# Reading the interface of a minibinder for a PqqD family protein

A tyrosine stands out on one strand of this binding site, with more strand surface on one side and a hydrophobic patch between helices on the other. The target is a PqqD family protein from Alteromonadaceae, and the binder is a 90-residue minibinder. All structures and binding changes here are computed predictions, not experimental observations.

Target sequence: MADYQLKPDLLLQKVADEMVLLEPESGEYFTLNSVGADMLELMQQGKSGAEIATQIAEDYDVTAEQVATDFNDLLQQLVKANLAEQVSD

Starting binder: MIRKVRVRFLLLEDENGDVEIFDLDLGVPRLVRRAARKFVHAAIIYDPRVKAGVIVMLEVEYDEDKLRPPEEGRLPDVGLYRIRIVKVEN

The binder meets the target through its first helix, a long loop and its fourth strand. Each round mutates the parent sequence, meaning the best binder so far, and is compared with it.

## Round 1: K66R

Problem: What does K66R do in the binder's loop?

Solution: Predicted binding is about the same, so K66 stays. Both side chains form a salt bridge with target D73. Arginine also touches target Q77, but binder R68 loses its bridge to target D70, perhaps an even trade.

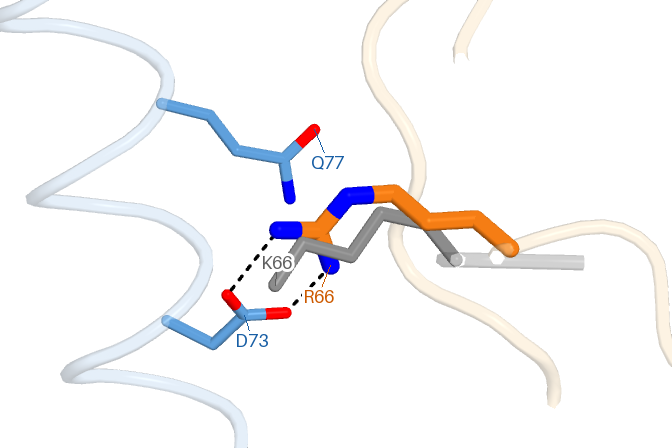
K66R beside target D73 and Q77, with the old side chain gray, the new one orange and target residues blue. These views use one predicted model apiece and draw its polar contacts as dashes; the text goes by what most predictions agree on, which may be fewer bonds.

## Round 2: K38R

Problem: How does the same exchange fare in the first helix, as K38R?

Solution: It gives a predicted gain and enters the parent sequence. Lysine only rests against target E18, whereas arginine forms a salt bridge with it and reaches target V15. Its broader tip may cover this surface better.

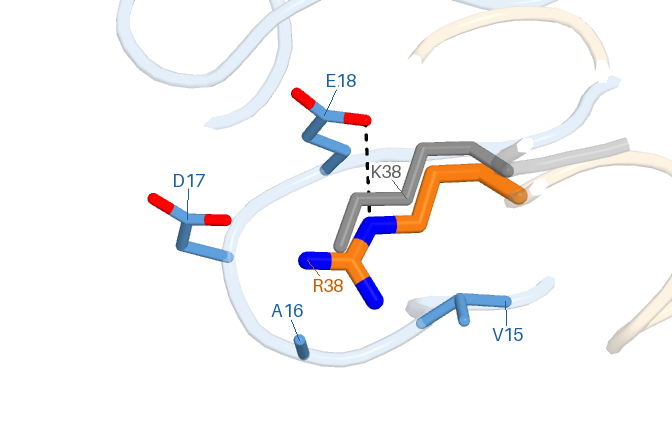
K38R with target V15, A16, D17 and E18.

## Round 3: Y46F

Problem: What happens when Y46F removes a hydroxyl farther along that helix?

Solution: The mutation is predicted to boost binding and is kept. Tyrosine's hydrogen bond to target Q13 disappears, and phenylalanine finds no consistent partner at this stage, so the contacts leave the gain unexplained.

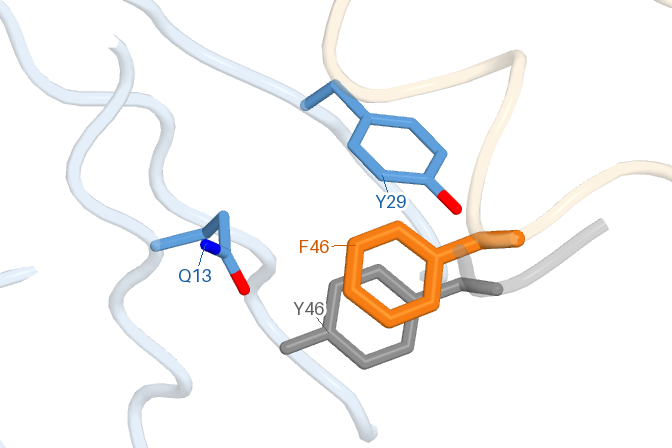
Y46F near target Q13 and Y29.

## Round 4: G79F

Problem: How does the loop respond to an aromatic ring from G79F?

Solution: The predicted loss is large, and glycine stays. Both residues only graze target T31, L32 and Q77, but surrounding contacts shift: some form, while binder P76 leaves target Y60 and binder R68 and V78 leave target D70. The ring may be pushing the loop out of position.

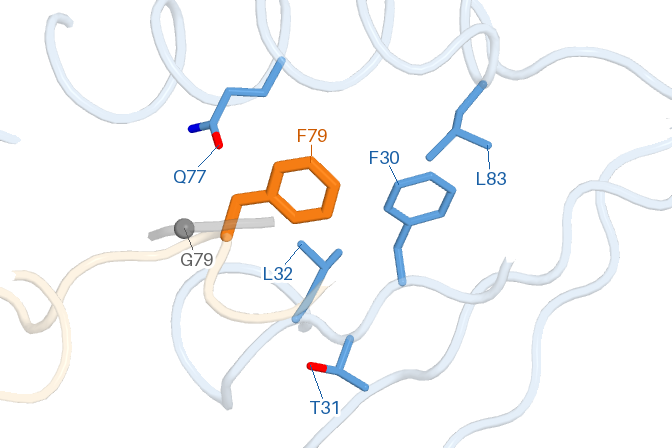
G79F among target F30, T31, L32, Q77 and L83.

## Round 5: G79A

Problem: What about a methyl group there, with G79A?

Solution: This is a far better predicted binder and becomes the parent sequence. Alanine skims the same target residues as glycine, while neighboring binder V78 gains contact with target L74. A small side chain probably restrains the flexible backbone without crowding it.

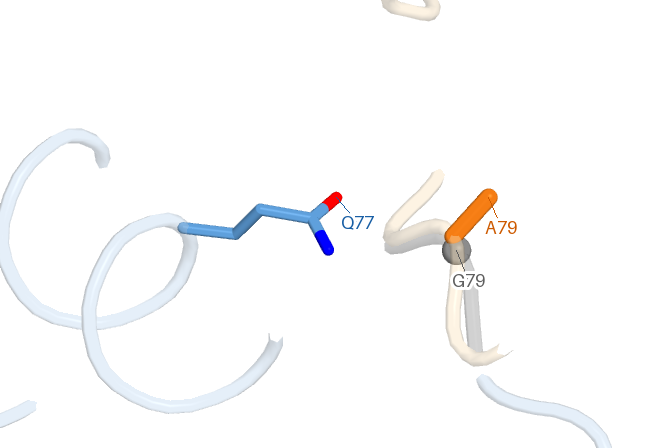
G79A beside target Q77.

## Round 6: A35Y

Problem: What follows when A35Y enlarges a side chain on the first helix?

Solution: It is predicted to destabilize the complex severely, so A35 remains. Alanine lies just within reach of target T31. Tyrosine leans on target N33, and binder R38 loses its hydrogen bond to target T31 and its packing against T31 and L32. The bulk may keep the helix from settling onto this strand.

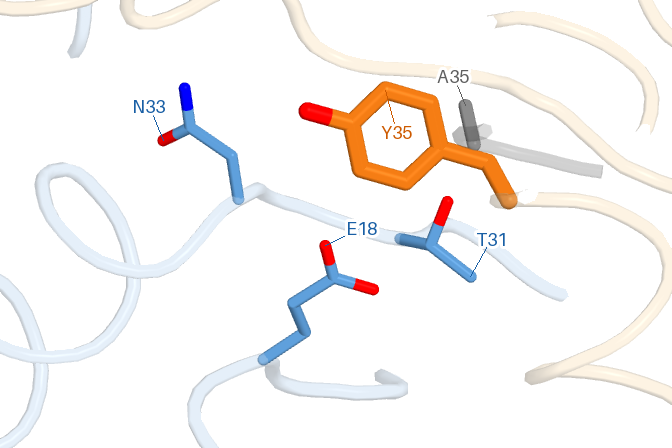
A35Y with target E18, T31 and N33.

## Round 7: V78I

Problem: Does one extra carbon in the loop, from V78I, matter?

Solution: It brings a predicted loss, and valine is retained. Valine nestles among target V35, M39, D70 and L74. Isoleucine keeps the backbone hydrogen bond to target Q77 but trades M39 and L74 for D73, suggesting a shallower fit in this hydrophobic pocket.

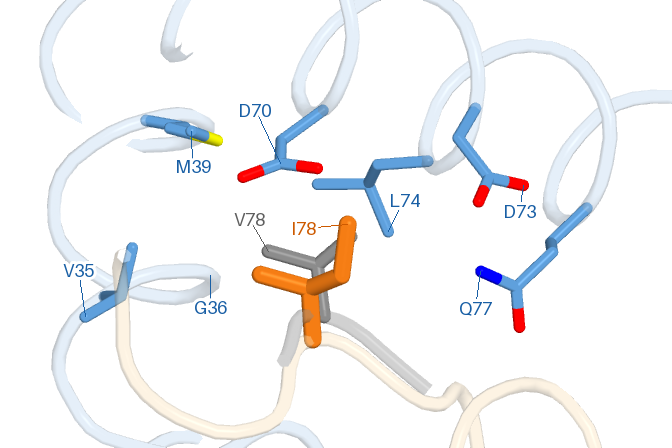
V78I amid target V35, M39, D70, D73, L74 and Q77.

## Round 8: A42I

Problem: What does A42I do where the helix faces the target's strands?

Solution: Predicted binding hardly moves, and the parent sequence keeps alanine. Isoleucine preserves the contact with target V20 and adds Q13 and V15. There seems to be room here, though touching more residues is no benefit in itself.

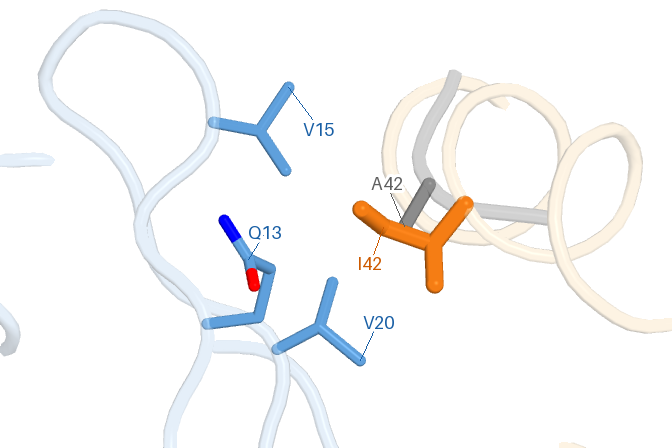
A42I facing target Q13, V15 and V20.

## Round 9: A79P

Problem: How does the loop take a rigid ring from A79P?

Solution: The prediction is essentially unchanged, so A79 stays. Proline brushes target N33 as well as alanine's neighbors, while the binder's helix gains contacts around target V15 and D17 and loses others at T31 and L32. Compact proline may restrain the loop much as alanine does.

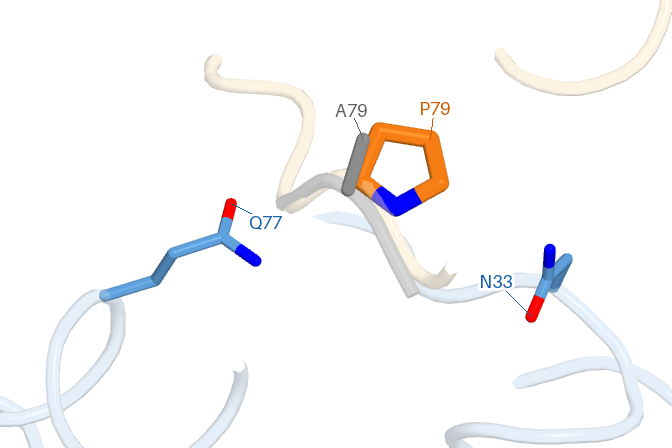
A79P near target N33 and Q77.

## Round 10: V78L

Problem: What happens when V78L moves the side-chain branch outward?

Solution: It is predicted to diminish binding and is dropped. Leucine still meets target V35, M39 and D70 and keeps the backbone bond to Q77, but it loses L74. Like isoleucine, it may be too long to sit as valine does.

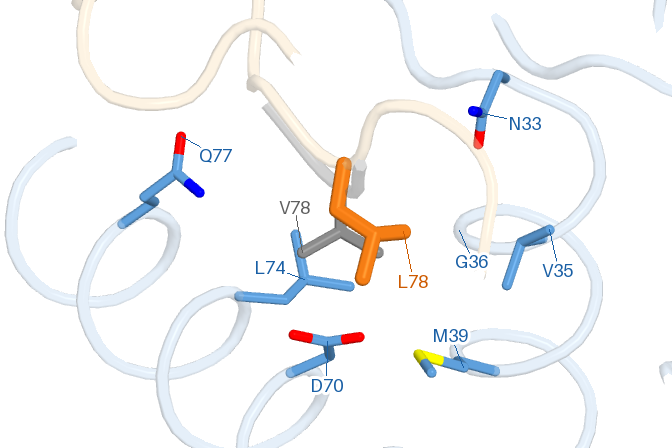
V78L with target V35, M39, D70, L74 and Q77.

## Round 11: F46Y+R74H

Problem: How does F46Y+R74H, changing both helix and loop, compare?

Solution: The pair makes a poorer predicted binder, and neither mutation is kept. Binder F46, which by now lies against target Y29, gives way to a tyrosine hydrogen-bonded to target Q13. Binder position 74 stays at the fringe, near target V62. The result agrees with round 3, although histidine may share responsibility.

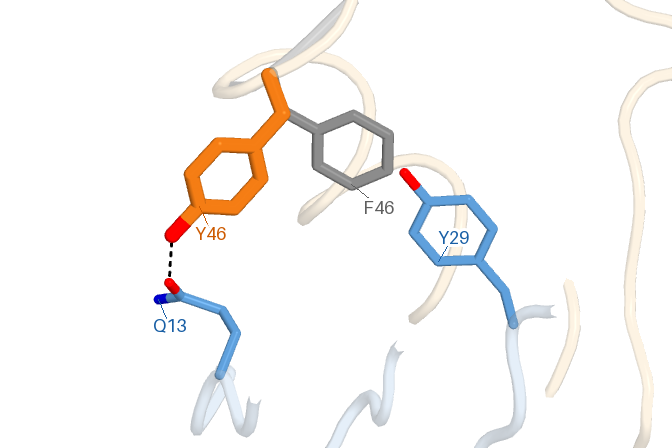
F46Y beside target Q13 and Y29.

## Round 12: F39A+R74E

Problem: What comes of F39A+R74E, which removes a ring from the helix and reverses a loop charge?

Solution: Together they are predicted to stabilize the complex, and both carry forward. Phenylalanine touched target Y29 and T31, while alanine touches only Y29. Binder A35 now makes a backbone hydrogen bond to target T31 as binder R38 gives up its own bond there, so the helix may have reseated. Glutamate, like arginine, merely skirts target V62 and Q66. Neither mutation can be credited alone.

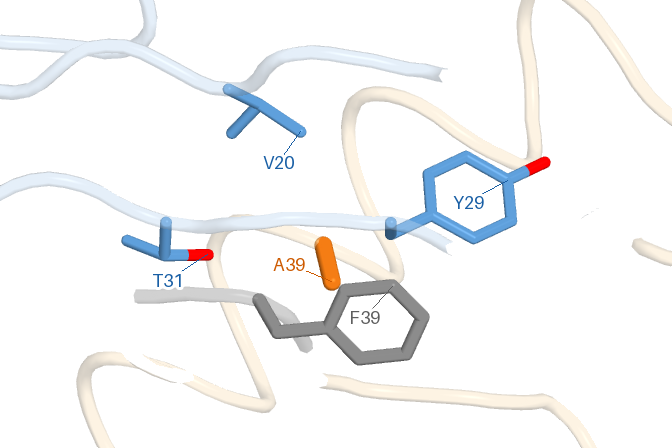
F39A with target V20, Y29 and T31.

## Round 13: V78T

Problem: What if V78T keeps valine's shape but introduces a hydroxyl?

Solution: A predicted loss follows, leaving V78 in place. Valine in this parent contacts target G36, M39 and L74, whereas threonine contacts V35 and M39. The backbone bond to target Q77 survives, but burying a polar group in these greasy surroundings is probably costly.

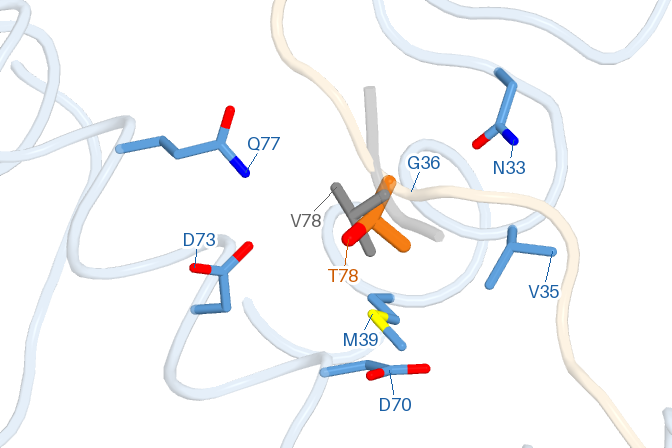
V78T among target V35, G36, M39 and Q77.

## Round 14: A79P

Problem: How does A79P fare in the current parent sequence?

Solution: It leaves predicted binding level and is not adopted. Alanine now packs against target N33 and shares a backbone hydrogen bond with it. Proline, which lacks an amide hydrogen, makes only glancing contact. New packing of binder P76 and V78 against target V35 may compensate.

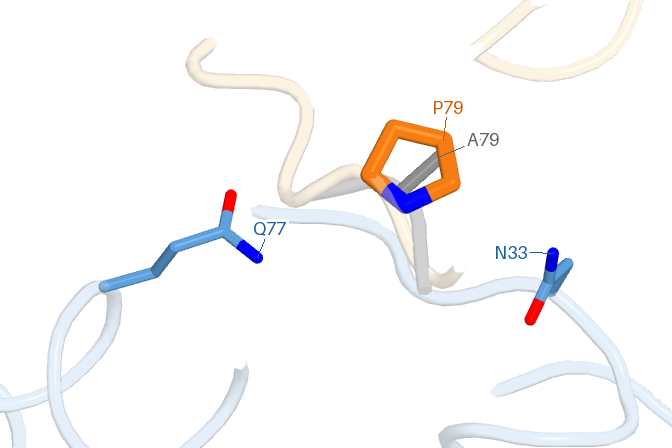
A79P alongside target N33 and Q77.

## Round 15: L75K

Problem: What is the effect of adding a charge to the loop with L75K?

Solution: It is predicted to diminish binding sharply, so leucine stays. Leucine lies among target V35, I56, Y60, V62, Q66, V67 and D70. Lysine forms a salt bridge with D70 but loses I56, V67 and the backbone bond to Q66. An ion pair apparently cannot replace a well-filled hydrophobic pocket.

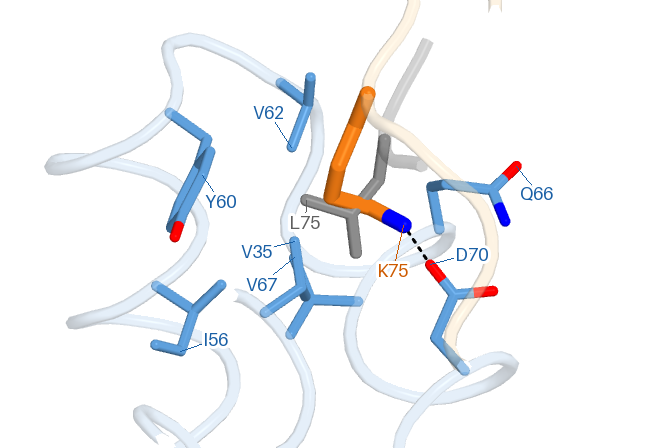
L75K amid target V35, I56, Y60, V62, Q66, V67 and D70.

## Round 16: A42V

Problem: What does a short branched side chain do on the helix, with A42V?

Solution: It yields a predicted gain and joins the parent sequence. Valine touches the same target residues as alanine, Q13, V20 and Y29, so no new partner explains it. It may fill the space more snugly without isoleucine's extra bulk, though isoleucine was tried in a different parent.

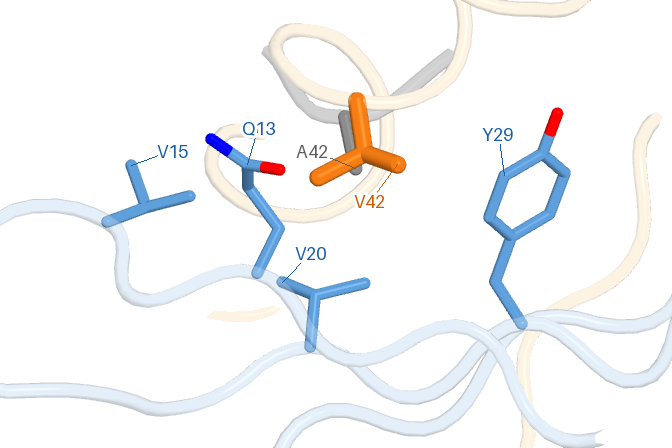
A42V facing target Q13, V15, V20 and Y29.

## Round 17: A79P

Problem: With binder V42 in place, what does A79P do?

Solution: There is no appreciable predicted change, and alanine remains. The hydrogen bonds to target N33 again give way, while binder L75 reaches target I56 and binder K66 reaches target Q77. These shifts may cancel.

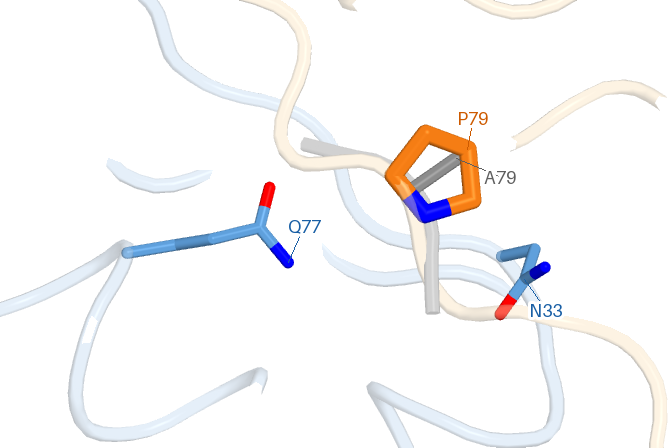
A79P with target N33 and Q77.

## Round 18: R38F

Problem: What happens when R38F exchanges a charge on the helix for a ring?

Solution: The two are predicted to bind about equally, so R38 stays. Phenylalanine gives up salt bridges to target D17 and E18 and contact with T31, but covers V15, A16 and E18, while binder R34 takes over the bridge to D17. Broad coverage may therefore matter as much as charge here.

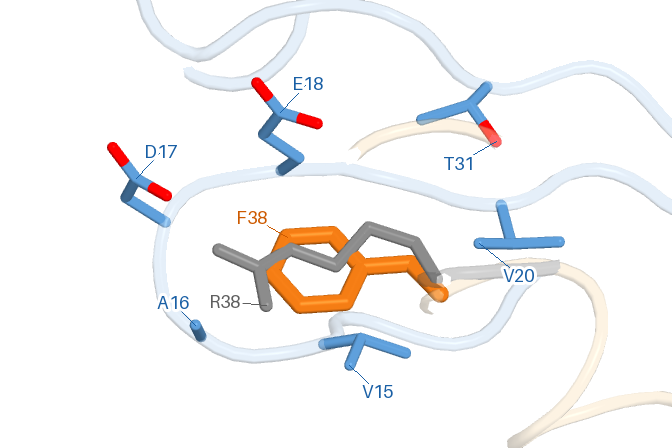
R38F near target V15, A16, D17, E18 and T31.

## The resulting design

The best design is the parent sequence from round 16, a far better predicted binder than the start. It carries K38R+F39A+A42V+Y46F+R74E+G79A, and its interface is modelled with confidence.

Final binder: MIRKVRVRFLLLEDENGDVEIFDLDLGVPRLVRRAARRAVHVAIIFDPRVKAGVIVMLEVEYDEDKLRPPEEGELPDVALYRIRIVKVEN

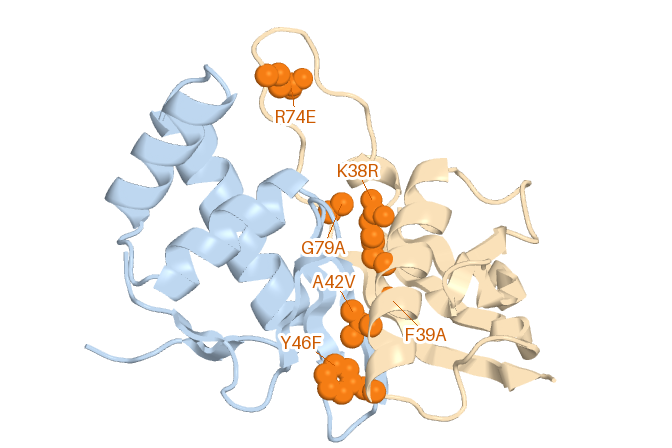
The whole final complex, with the target pale blue, the binder pale orange and side chains that differ from the start as orange spheres.

## What this target wants

In the binder's loop, the predictions favor closely fitted hydrophobic side chains: leucine at 75 against target V35, Y60 and V67, and valine at 78 against target M39 and L74. Position 79 suits compact alanine or proline. Next to the loop, binder Y81 and I83 pair backbone to backbone with target T31 and Y29, L80 rests on target F30 and L32, and R82 bridges to target E28, although no round tests these strand positions.

Along the binder's helix, the predictions favor alanine at 35, broad arginine or phenylalanine at 38 over target V15 and E18, valine at 42 over target V20, and phenylalanine at 46, which ends up against target L11 and L22. Alanine at 39 and glutamate at 74 are supported only as a pair.

The predictions argue against aromatic bulk at binder positions 35 and 79, glycine at 79, tyrosine at 46, lysine at 75, and larger or polar replacements for valine at 78.